The starting design was a nanobody with no settled place on its target, the sulfur carrier subunit of molybdopterin synthase from Galdieria: the model could not position it with confidence. All structures and effects on binding described here came from a prediction model, and none was measured in a laboratory.

Target: MTTCCEVTILLFASAKEAMKCSRLQLVVSHSTCVRELVNQILPKEYPALTEFLKFSQIALNCEYIDKDSNHLLQQGDEIAIIVPVSGG

Starting nanobody: QVQLQESGGGLVQAGGSLRLSCVASGRIDNSFLFVWFRQAPGKERKFVAAILRSGTDYAESVKGRFTISRDNAKNTVHLQMNSLKPEDTAVYYCHSARLREVEEYWGKGTQVTVSS

In silico complex, binder last:
């Protein structure tokens, strides 16, 4: 019985630059939803992402999803943090 | 490698319509995010609309007036802009991200001018 799952966070634009990587691997409990990942887990595990998460759109497995979604994460899920590029 | 080219901009009277196109030079599929941004003179580039697979999202200021769509057979994304207002005047940029490869691409922009 799987009690945890491993998910991949995909980083773009200034979030990729701030984190100095394009991918993060993260283990979450089987009861973790998108809302918890975005609003609680990611800011705690990766504080540098906190401000980016406020302005980003989120895609789950190449499909847009609300940051407040209660959709449960599954093994192998890919979550993209899509940061709007500002022309300055 | 993908190159993006916007077209369809121009001058239109308030209340009118324009249809923007963004043609990709390479093969695109459902893993490609497409976003339209716009930039008014002296302002920051702002989000307008996005499409990923069948899902769409819009800035509040354009909901109900603009529609984003994609035609993968023609490697093209469209932005249908109806009920145009002078505040929609801007250079419109096509942006794409290939999510799994973490690759991003930008077009050069197309000017939209809405006269009152």
């Amino acid at each position: 019985m799987t009690t945890c799952c491993e998910v991949t966070i995909l980083l773009f634009a200034s979030a990729k630059e701030a984190m100095k990587c394009s991918r993060l691997q993260l283990v979450v409990s089987h009861s973790t939803c998108v809302r918890e990942l975005v609003n609680q887990i990611l800011p705690k595990e990766y504080p540098a992402l906190t401000e980016f998460l406020k302005f980003s759109q989120i895609a789950l497995n190449c499909e847009y999803i609300d940051k407040d979604s209660n959709h449960l994460l599954q093994q192998g899920d890919e979550i993209a943090i899509i940061v709007p590029v500002s022309g300055g | 490698q993908v190159q993006l080219q916007e077209s369809g901009g121009g001058l239109v009277q308030a209340g009118g319509s324009l249809r923007l196109s963004c043609v990709a030079s390479g093969r695109i599929d459902n893993s490609f995010l497409f976003v339209w941004f716009r930039q008014a003179p002296g302002k920051e580039r702002k989000f307008v609309a996005a499409i990923l697979r069948s899902g769409t999202d819009y800035a509040e200021s354009v909901k109900g007036r603009f529609t984003i769509s994609r035609d993968n057979a023609k490697n093209t994304v469209h932005l249908q802009m109806n009920s145009l207002k002078p505040e929609d005047t801007a250079v419109y940029y096509c942006h794409s991200a290939r999510l799994r490869e973490v690759e991003e691409y930008w077009g050069k922009g197309t000017q939209v001018t809405v006269s009152s």

Residues are numbered sequentially along each chain, without an antibody numbering scheme. Every change was in the nanobody. Each mutant was built on the current lead, initially the starting design, and its changes were kept only if it beat that lead.

Leu33Phe in CDR1, paired with Leu52Asn in CDR2, came out behind in the prediction. One leucine became a larger aromatic residue and the other a polar amide. Neither design had a reliable placement, so no contact could explain the difference.

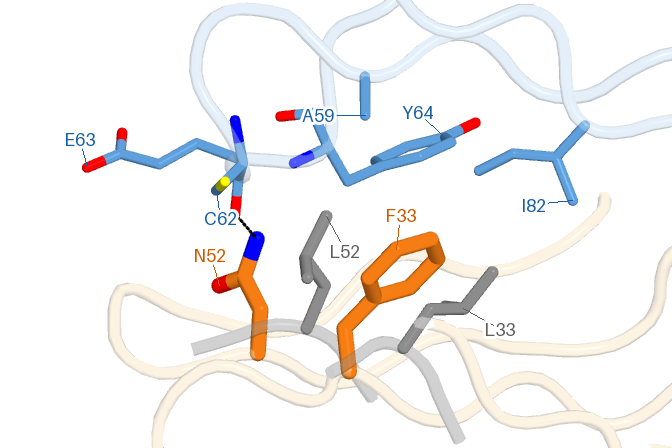
Leu52Asn and Leu33Phe with target Cys62, Glu63, Tyr64 and Ile82; in close-ups, old side chains are gray, new ones orange and target residues blue. Only one of the repeated predictions is pictured each time, with dashes for its possible hydrogen bonds; only those that persist from model to model count as bonds in the text.

Computed binding went down with Leu99Phe and Glu101Asp, both in CDR3. The pair put a rigid ring in place of a branched side chain and shortened an acid. The nanobody's position remained uncertain.

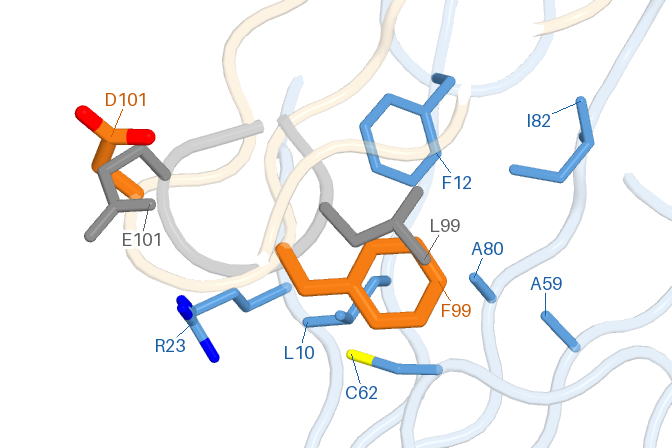
Leu99Phe and Glu101Asp with target Phe12, Arg23, Cys62 and Ala80.

Ser31Lys in CDR1 and Leu52Ile in CDR2 together scored below the current lead. Lysine added a positive charge, while isoleucine kept leucine's size but branched closer to the backbone. There was still no dependable interface to inspect.

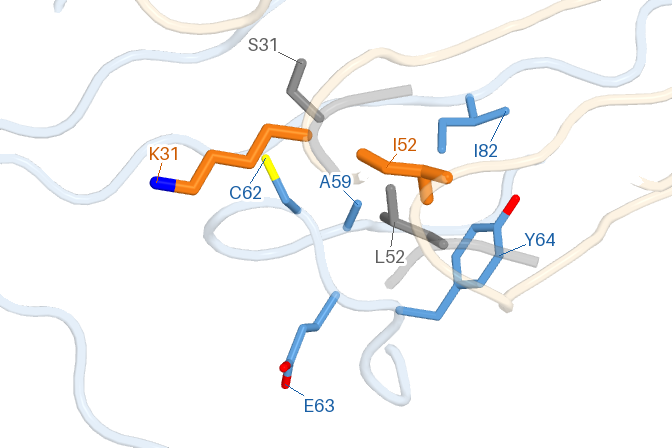
Leu52Ile and Ser31Lys with target Cys62, Glu63 and Tyr64.

The combination of Leu52Phe in CDR2 and Arg100Ser in CDR3 was expected to hurt. It added aromatic bulk to one loop and took a long, positive side chain from the other, without settling how the proteins met.

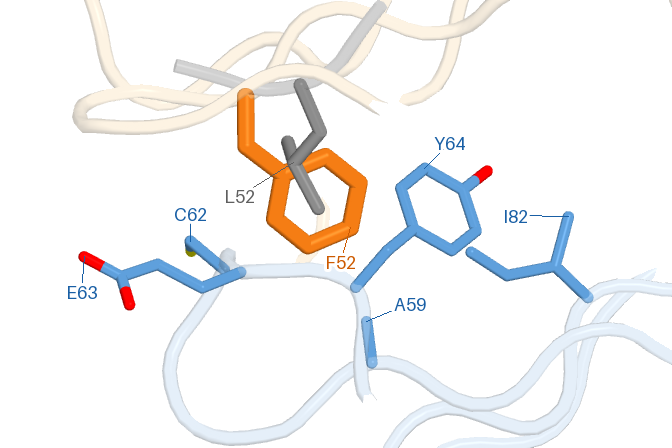
Leu52Phe with target Cys62, Glu63, Tyr64 and Ile82.

Glu104Met, alone in CDR3, came out behind in the prediction. Exchanging an acid for a flexible hydrophobic side chain was unfavorable in this background, though the uncertain placement left the reason open.

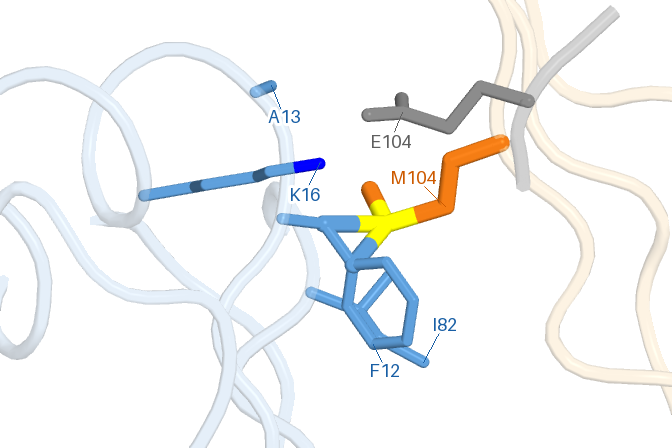
Glu104Met with target Phe12, Ala13, Lys16 and Ile82.

With Asp57Glu in CDR2 and Leu99Met in CDR3, computed binding fell. Both were conservative changes, preserving a negative charge and a hydrophobic side chain while adding reach. Neither the lead nor the mutant docked convincingly.

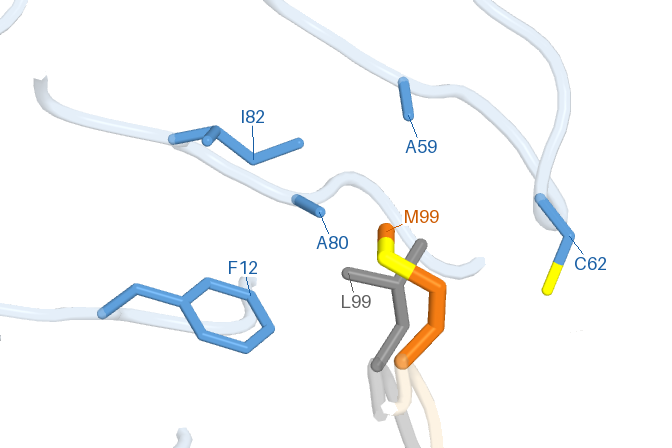
Leu99Met with target Phe12, Cys62, Ala80 and Ile82.

Gly55Ala in CDR2 and Ala97Gly in CDR3 scored below the lead. A methyl group was added to one loop and removed from the other, which can alter backbone freedom, but no trustworthy contacts emerged.

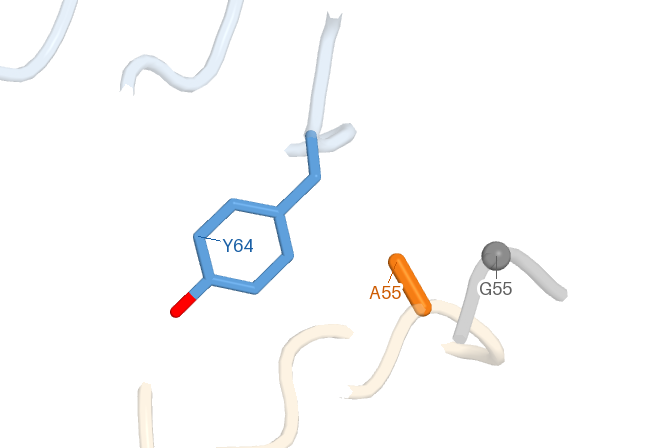
Gly55Ala with target Tyr64.

The CDR3 pair Leu99Asp and Arg100Lys was expected to hurt as well. It replaced a hydrophobic side chain with an acid and swapped one positive group for another. Again the model could not place the nanobody reliably.

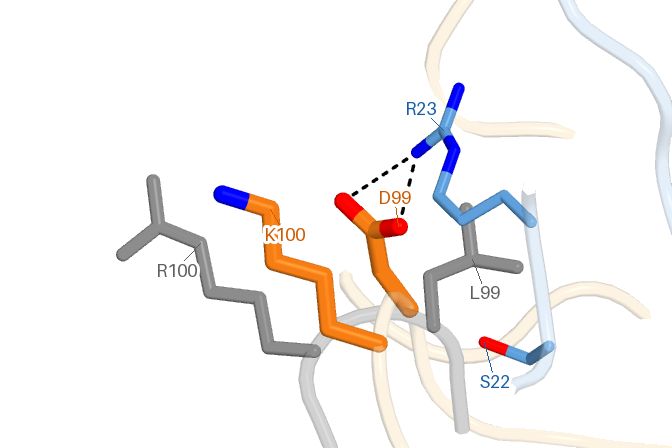
Leu99Asp and Arg100Lys with target Ser22 and Arg23, the old binder laid onto the new pose.

Computed binding dropped for Leu52Val in CDR2 with Glu103Thr in CDR3. Both side chains became shorter and branched near the backbone, and a negative charge disappeared. The arrangement of the complex stayed unresolved.

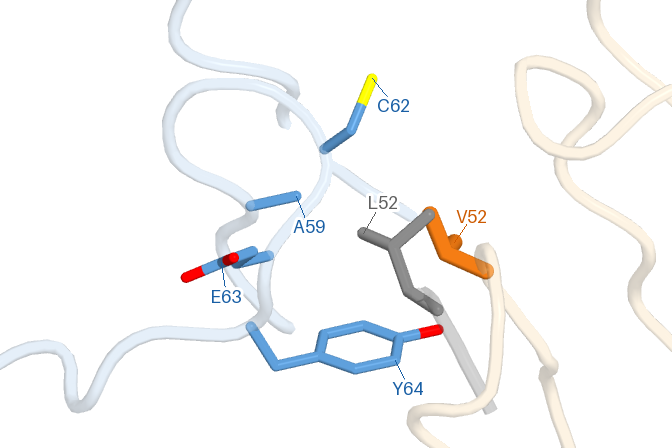
Leu52Val with target Ala59, Cys62, Glu63 and Tyr64.

Ala50Leu and Arg53Trp, both in CDR2, came out behind in the prediction. Together they made the loop considerably more hydrophobic, yet the extra nonpolar surface found no well-defined place on the target.

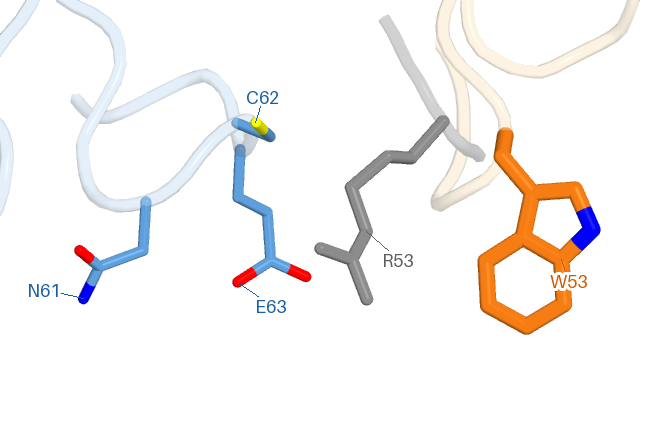
Arg53Trp with target Asn61, Cys62 and Glu63.

Leu52Met in CDR2 plus Glu104Phe in CDR3 scored below the starting design, which was still the lead. A flexible side chain replaced the leucine and a ring replaced the acid, with no credible docking to interpret.

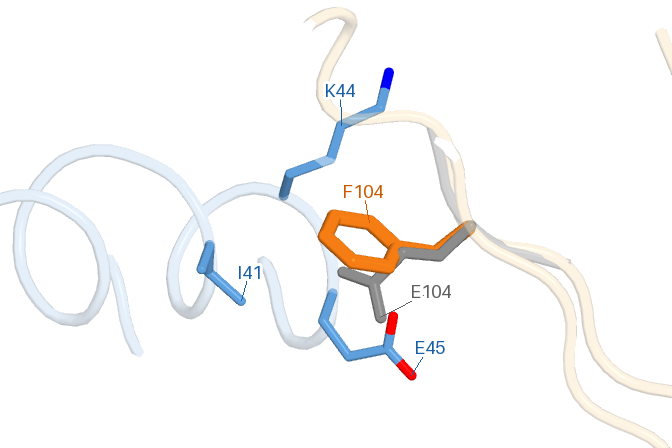
Glu104Phe with target Ile41, Lys44 and Glu45, the old binder laid onto the new pose.

With Leu33Gln in CDR1 and Arg53Gly in CDR2, the modelled interface improved greatly, and this mutant became the current lead. The nanobody now had a confident position. Its Gln33 rested against target Ile82, and its Leu52 lay across target Cys62, Glu63 and Tyr64. Gly53 itself made no consistent contact. Removing the long arginine may have let CDR2 approach the target, while glutamine offered a polar tip on a stem that could still pack. Because the changes arrived together, neither could be given the credit alone.

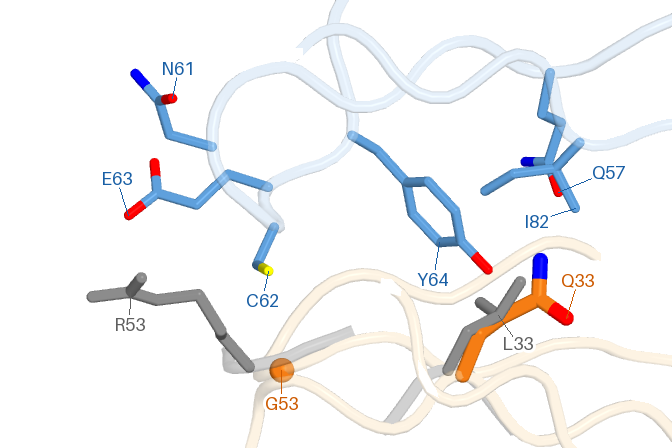
Leu33Gln and Arg53Gly with target Gln57, Cys62, Glu63, Tyr64 and Ile82.

Gln33Phe with Leu52Trp, in CDR1 and CDR2, sent computed binding sharply down. The confident placement vanished, and with it the packing of Gln33 on target Ile82 and of Leu52 on the target's Cys62 to Tyr64 loop. Large rings may have crowded this patch, although either change could have been responsible.

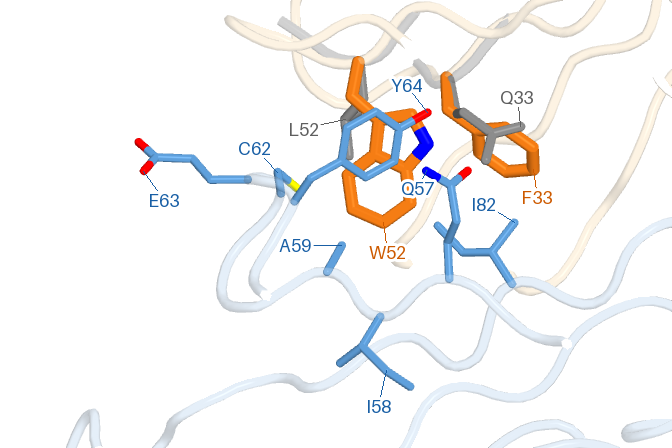
Leu52Trp and Gln33Phe with target Cys62, Glu63, Tyr64 and Ile82, the mutant laid onto the earlier design's pose.

Gly55Thr in CDR2 and Ala97Leu in CDR3 came out ahead in the prediction, and both were carried forward. Gly55 had only grazed target Tyr64, whereas threonine packed against target Glu63 and Tyr64 and hydrogen bonded to the Tyr64 backbone. Leu97 met target Phe12 as alanine had, but with a larger hydrophobic side chain to offer the ring.

The surroundings shifted too. The nanobody's Gln33 and Ala50 gained packing on target Tyr64, and Gly53 formed a backbone-to-backbone hydrogen bond with target Cys62. Meanwhile, Gln33 and Leu99 lost touch with target Ile82, and Val102 with target Leu10. A closer fit along the Tyr64 loop plausibly outweighed those losses, though the two changes were not tested separately.

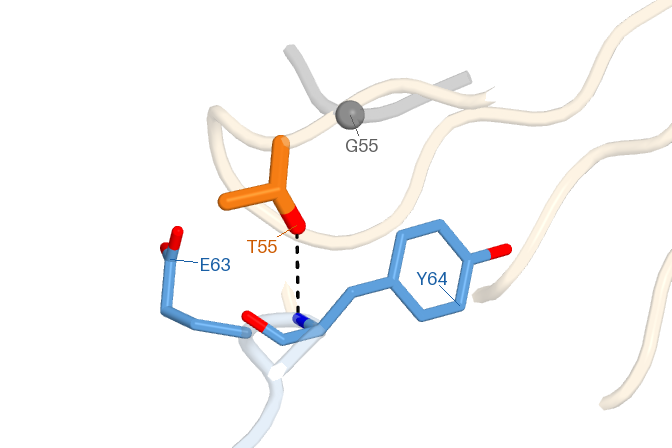
Gly55Thr with target Glu63 and Tyr64.

Ser31Asn in CDR1 and Ser54Arg in CDR2 left computed binding about level, so neither was kept. Position 31 only brushed target Cys62 with either side chain. Ser54 had hydrogen bonded to target Glu63 through both backbone and side chain, and arginine replaced those bonds with a salt bridge. One polar attachment seemed to have been traded for another of similar worth.

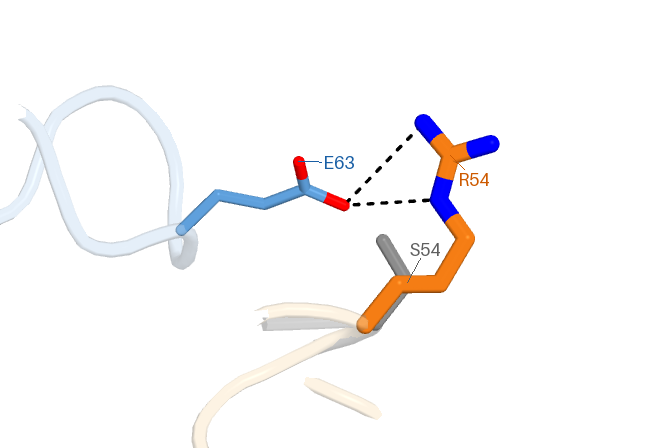
Ser54Arg with target Glu63.

The modelled interface deteriorated badly with Gln33Ser in CDR1 and Asp57Gly in CDR2. Gln33 had both packed on and hydrogen bonded to target Tyr64, which the shorter serine scarcely reached. Glycine gave up the hydrogen bond from Asp57 to target Gln57. Elsewhere, the nanobody's Thr55 stopped packing on target Glu63, and its Val102 exchanged contact with target Lys16 for Ser22. Shortening both side chains probably removed support around the Tyr64 loop, but their shares of the loss were unknown.

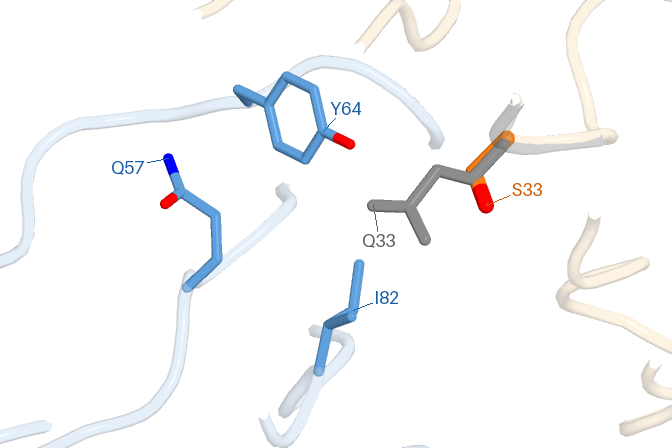
Gln33Ser with target Gln57, Tyr64 and Ile82.

Val102Gln, a single change in CDR3, was expected to help and became part of the current lead. Valine had packed against target Phe12 and Lys16. Glutamine gave up Lys16 but kept Phe12, packed on target Ser22, and hydrogen bonded to the Ser22 side chain and the backbones of target Leu11 and Ser22. The nanobody's Gln33 also regained target Ile82. This gain belonged to one change, and the likely reason was that glutamine's stem could lie against the ring while its amide reached polar groups that valine could not bond with.

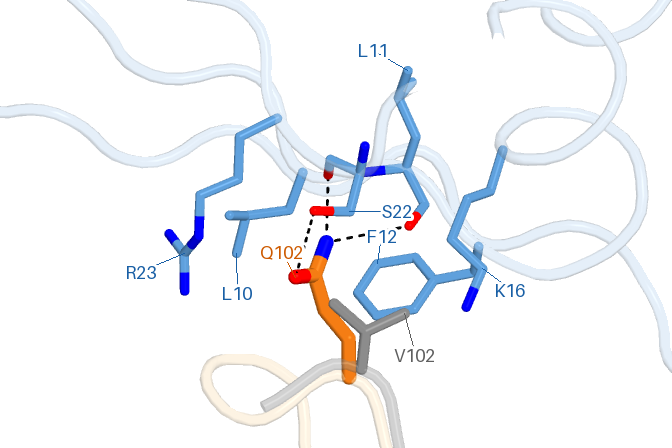
Val102Gln with target Leu11, Phe12, Lys16 and Ser22.

Leu52Phe in CDR2 with Gln102Arg in CDR3 scored far below the lead. The model no longer placed the nanobody confidently, so neither Leu52's packing on the Tyr64 loop nor Gln102's bonds to target Leu11 and Ser22 had a reliable counterpart. Arginine is longer than glutamine and its side chain cannot accept hydrogen bonds, so it may have fitted poorly. The added ring at 52 was an equally possible cause.

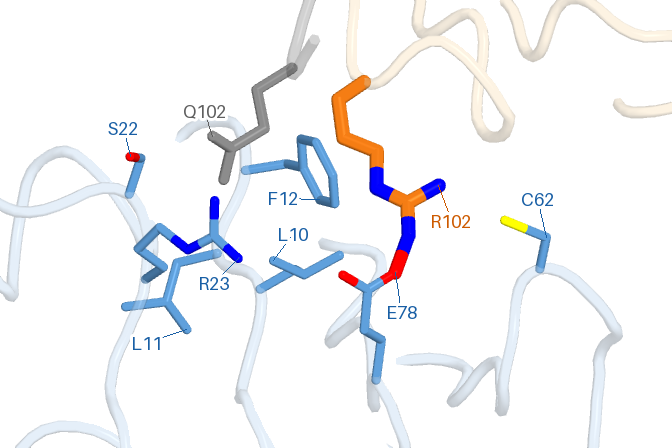
Gln102Arg with target Leu11, Phe12, Ser22 and Arg23.

Ser54His in CDR2 and Glu103Lys in CDR3 came out roughly even in the prediction, and the lead stood. Histidine preserved serine's hydrogen bonding to target Glu63 and added packing against it, while the nanobody's Gln33 lost target Ile82. Position 103 had no lasting target contact as either acid or base, which may explain why the charge reversal was tolerated.

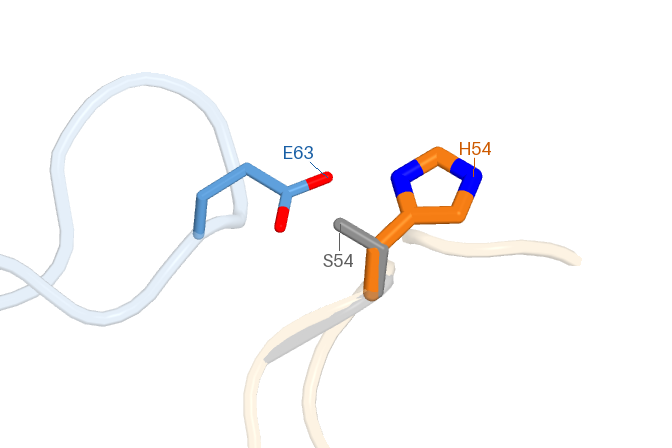
Ser54His with target Glu63.

The best design overall carried Leu33Gln, Arg53Gly, Gly55Thr, Ala97Leu and Val102Gln. It scored far above the start and had a confidently predicted interface.

Final nanobody: QVQLQESGGGLVQAGGSLRLSCVASGRIDNSFQFVWFRQAPGKERKFVAAILGSTTDYAESVKGRFTISRDNAKNTVHLQMNSLKPEDTAVYYCHSLRLREQEEYWGKGTQVTVSS

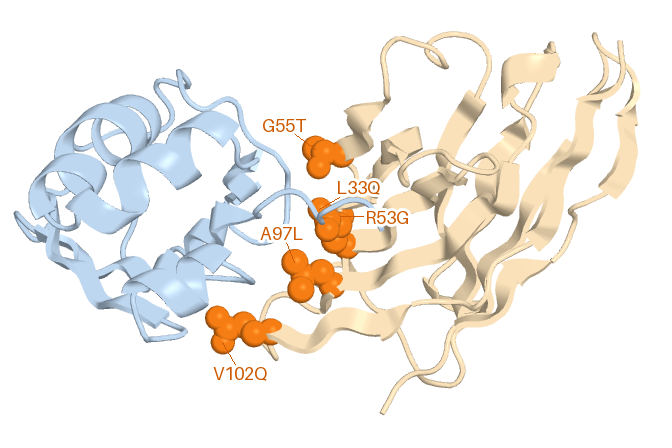
The whole final complex, with the target pale blue, the binder pale orange and side chains that differ from the start as orange spheres.

The predictions favored a binder that gripped two main patches. At the target's Cys62 to Tyr64 loop, they favored glutamine at 33 to pack and hydrogen bond on Tyr64, with Ala50 and Leu52 supplying nonpolar contact. Glycine at 53 bonded backbone to backbone with target Cys62, and threonine at 55 combined packing with hydrogen bonding. Position 54 accepted serine, histidine or arginine as a polar partner for target Glu63, while Asp57 bonded to target Gln57.

Around target Phe12, the favored arrangement was hydrophobic leucines at 97 and 99, the latter also touching target Cys62 and Ala80, and a neutral amide at 102 reaching target Leu11 and Ser22. Arg100 added a salt bridge to target Glu78 and a backbone hydrogen bond to target Arg23. The framework extended the interface, with Phe37 and Trp106 on target Val85 and Arg45 on target Gly87, though these positions were never varied.

The predictions argued against aromatic rings at 33 or 52, shortening 33 and 57 together, and arginine at 102 alongside phenylalanine at 52. Every mutant that replaced Leu52 fell behind, but each carried a second change, so these warnings apply most firmly to the combinations tried. On the whole, the model preferred moderately sized side chains that could pack closely, with polar tips where the target offered a hydrogen bond.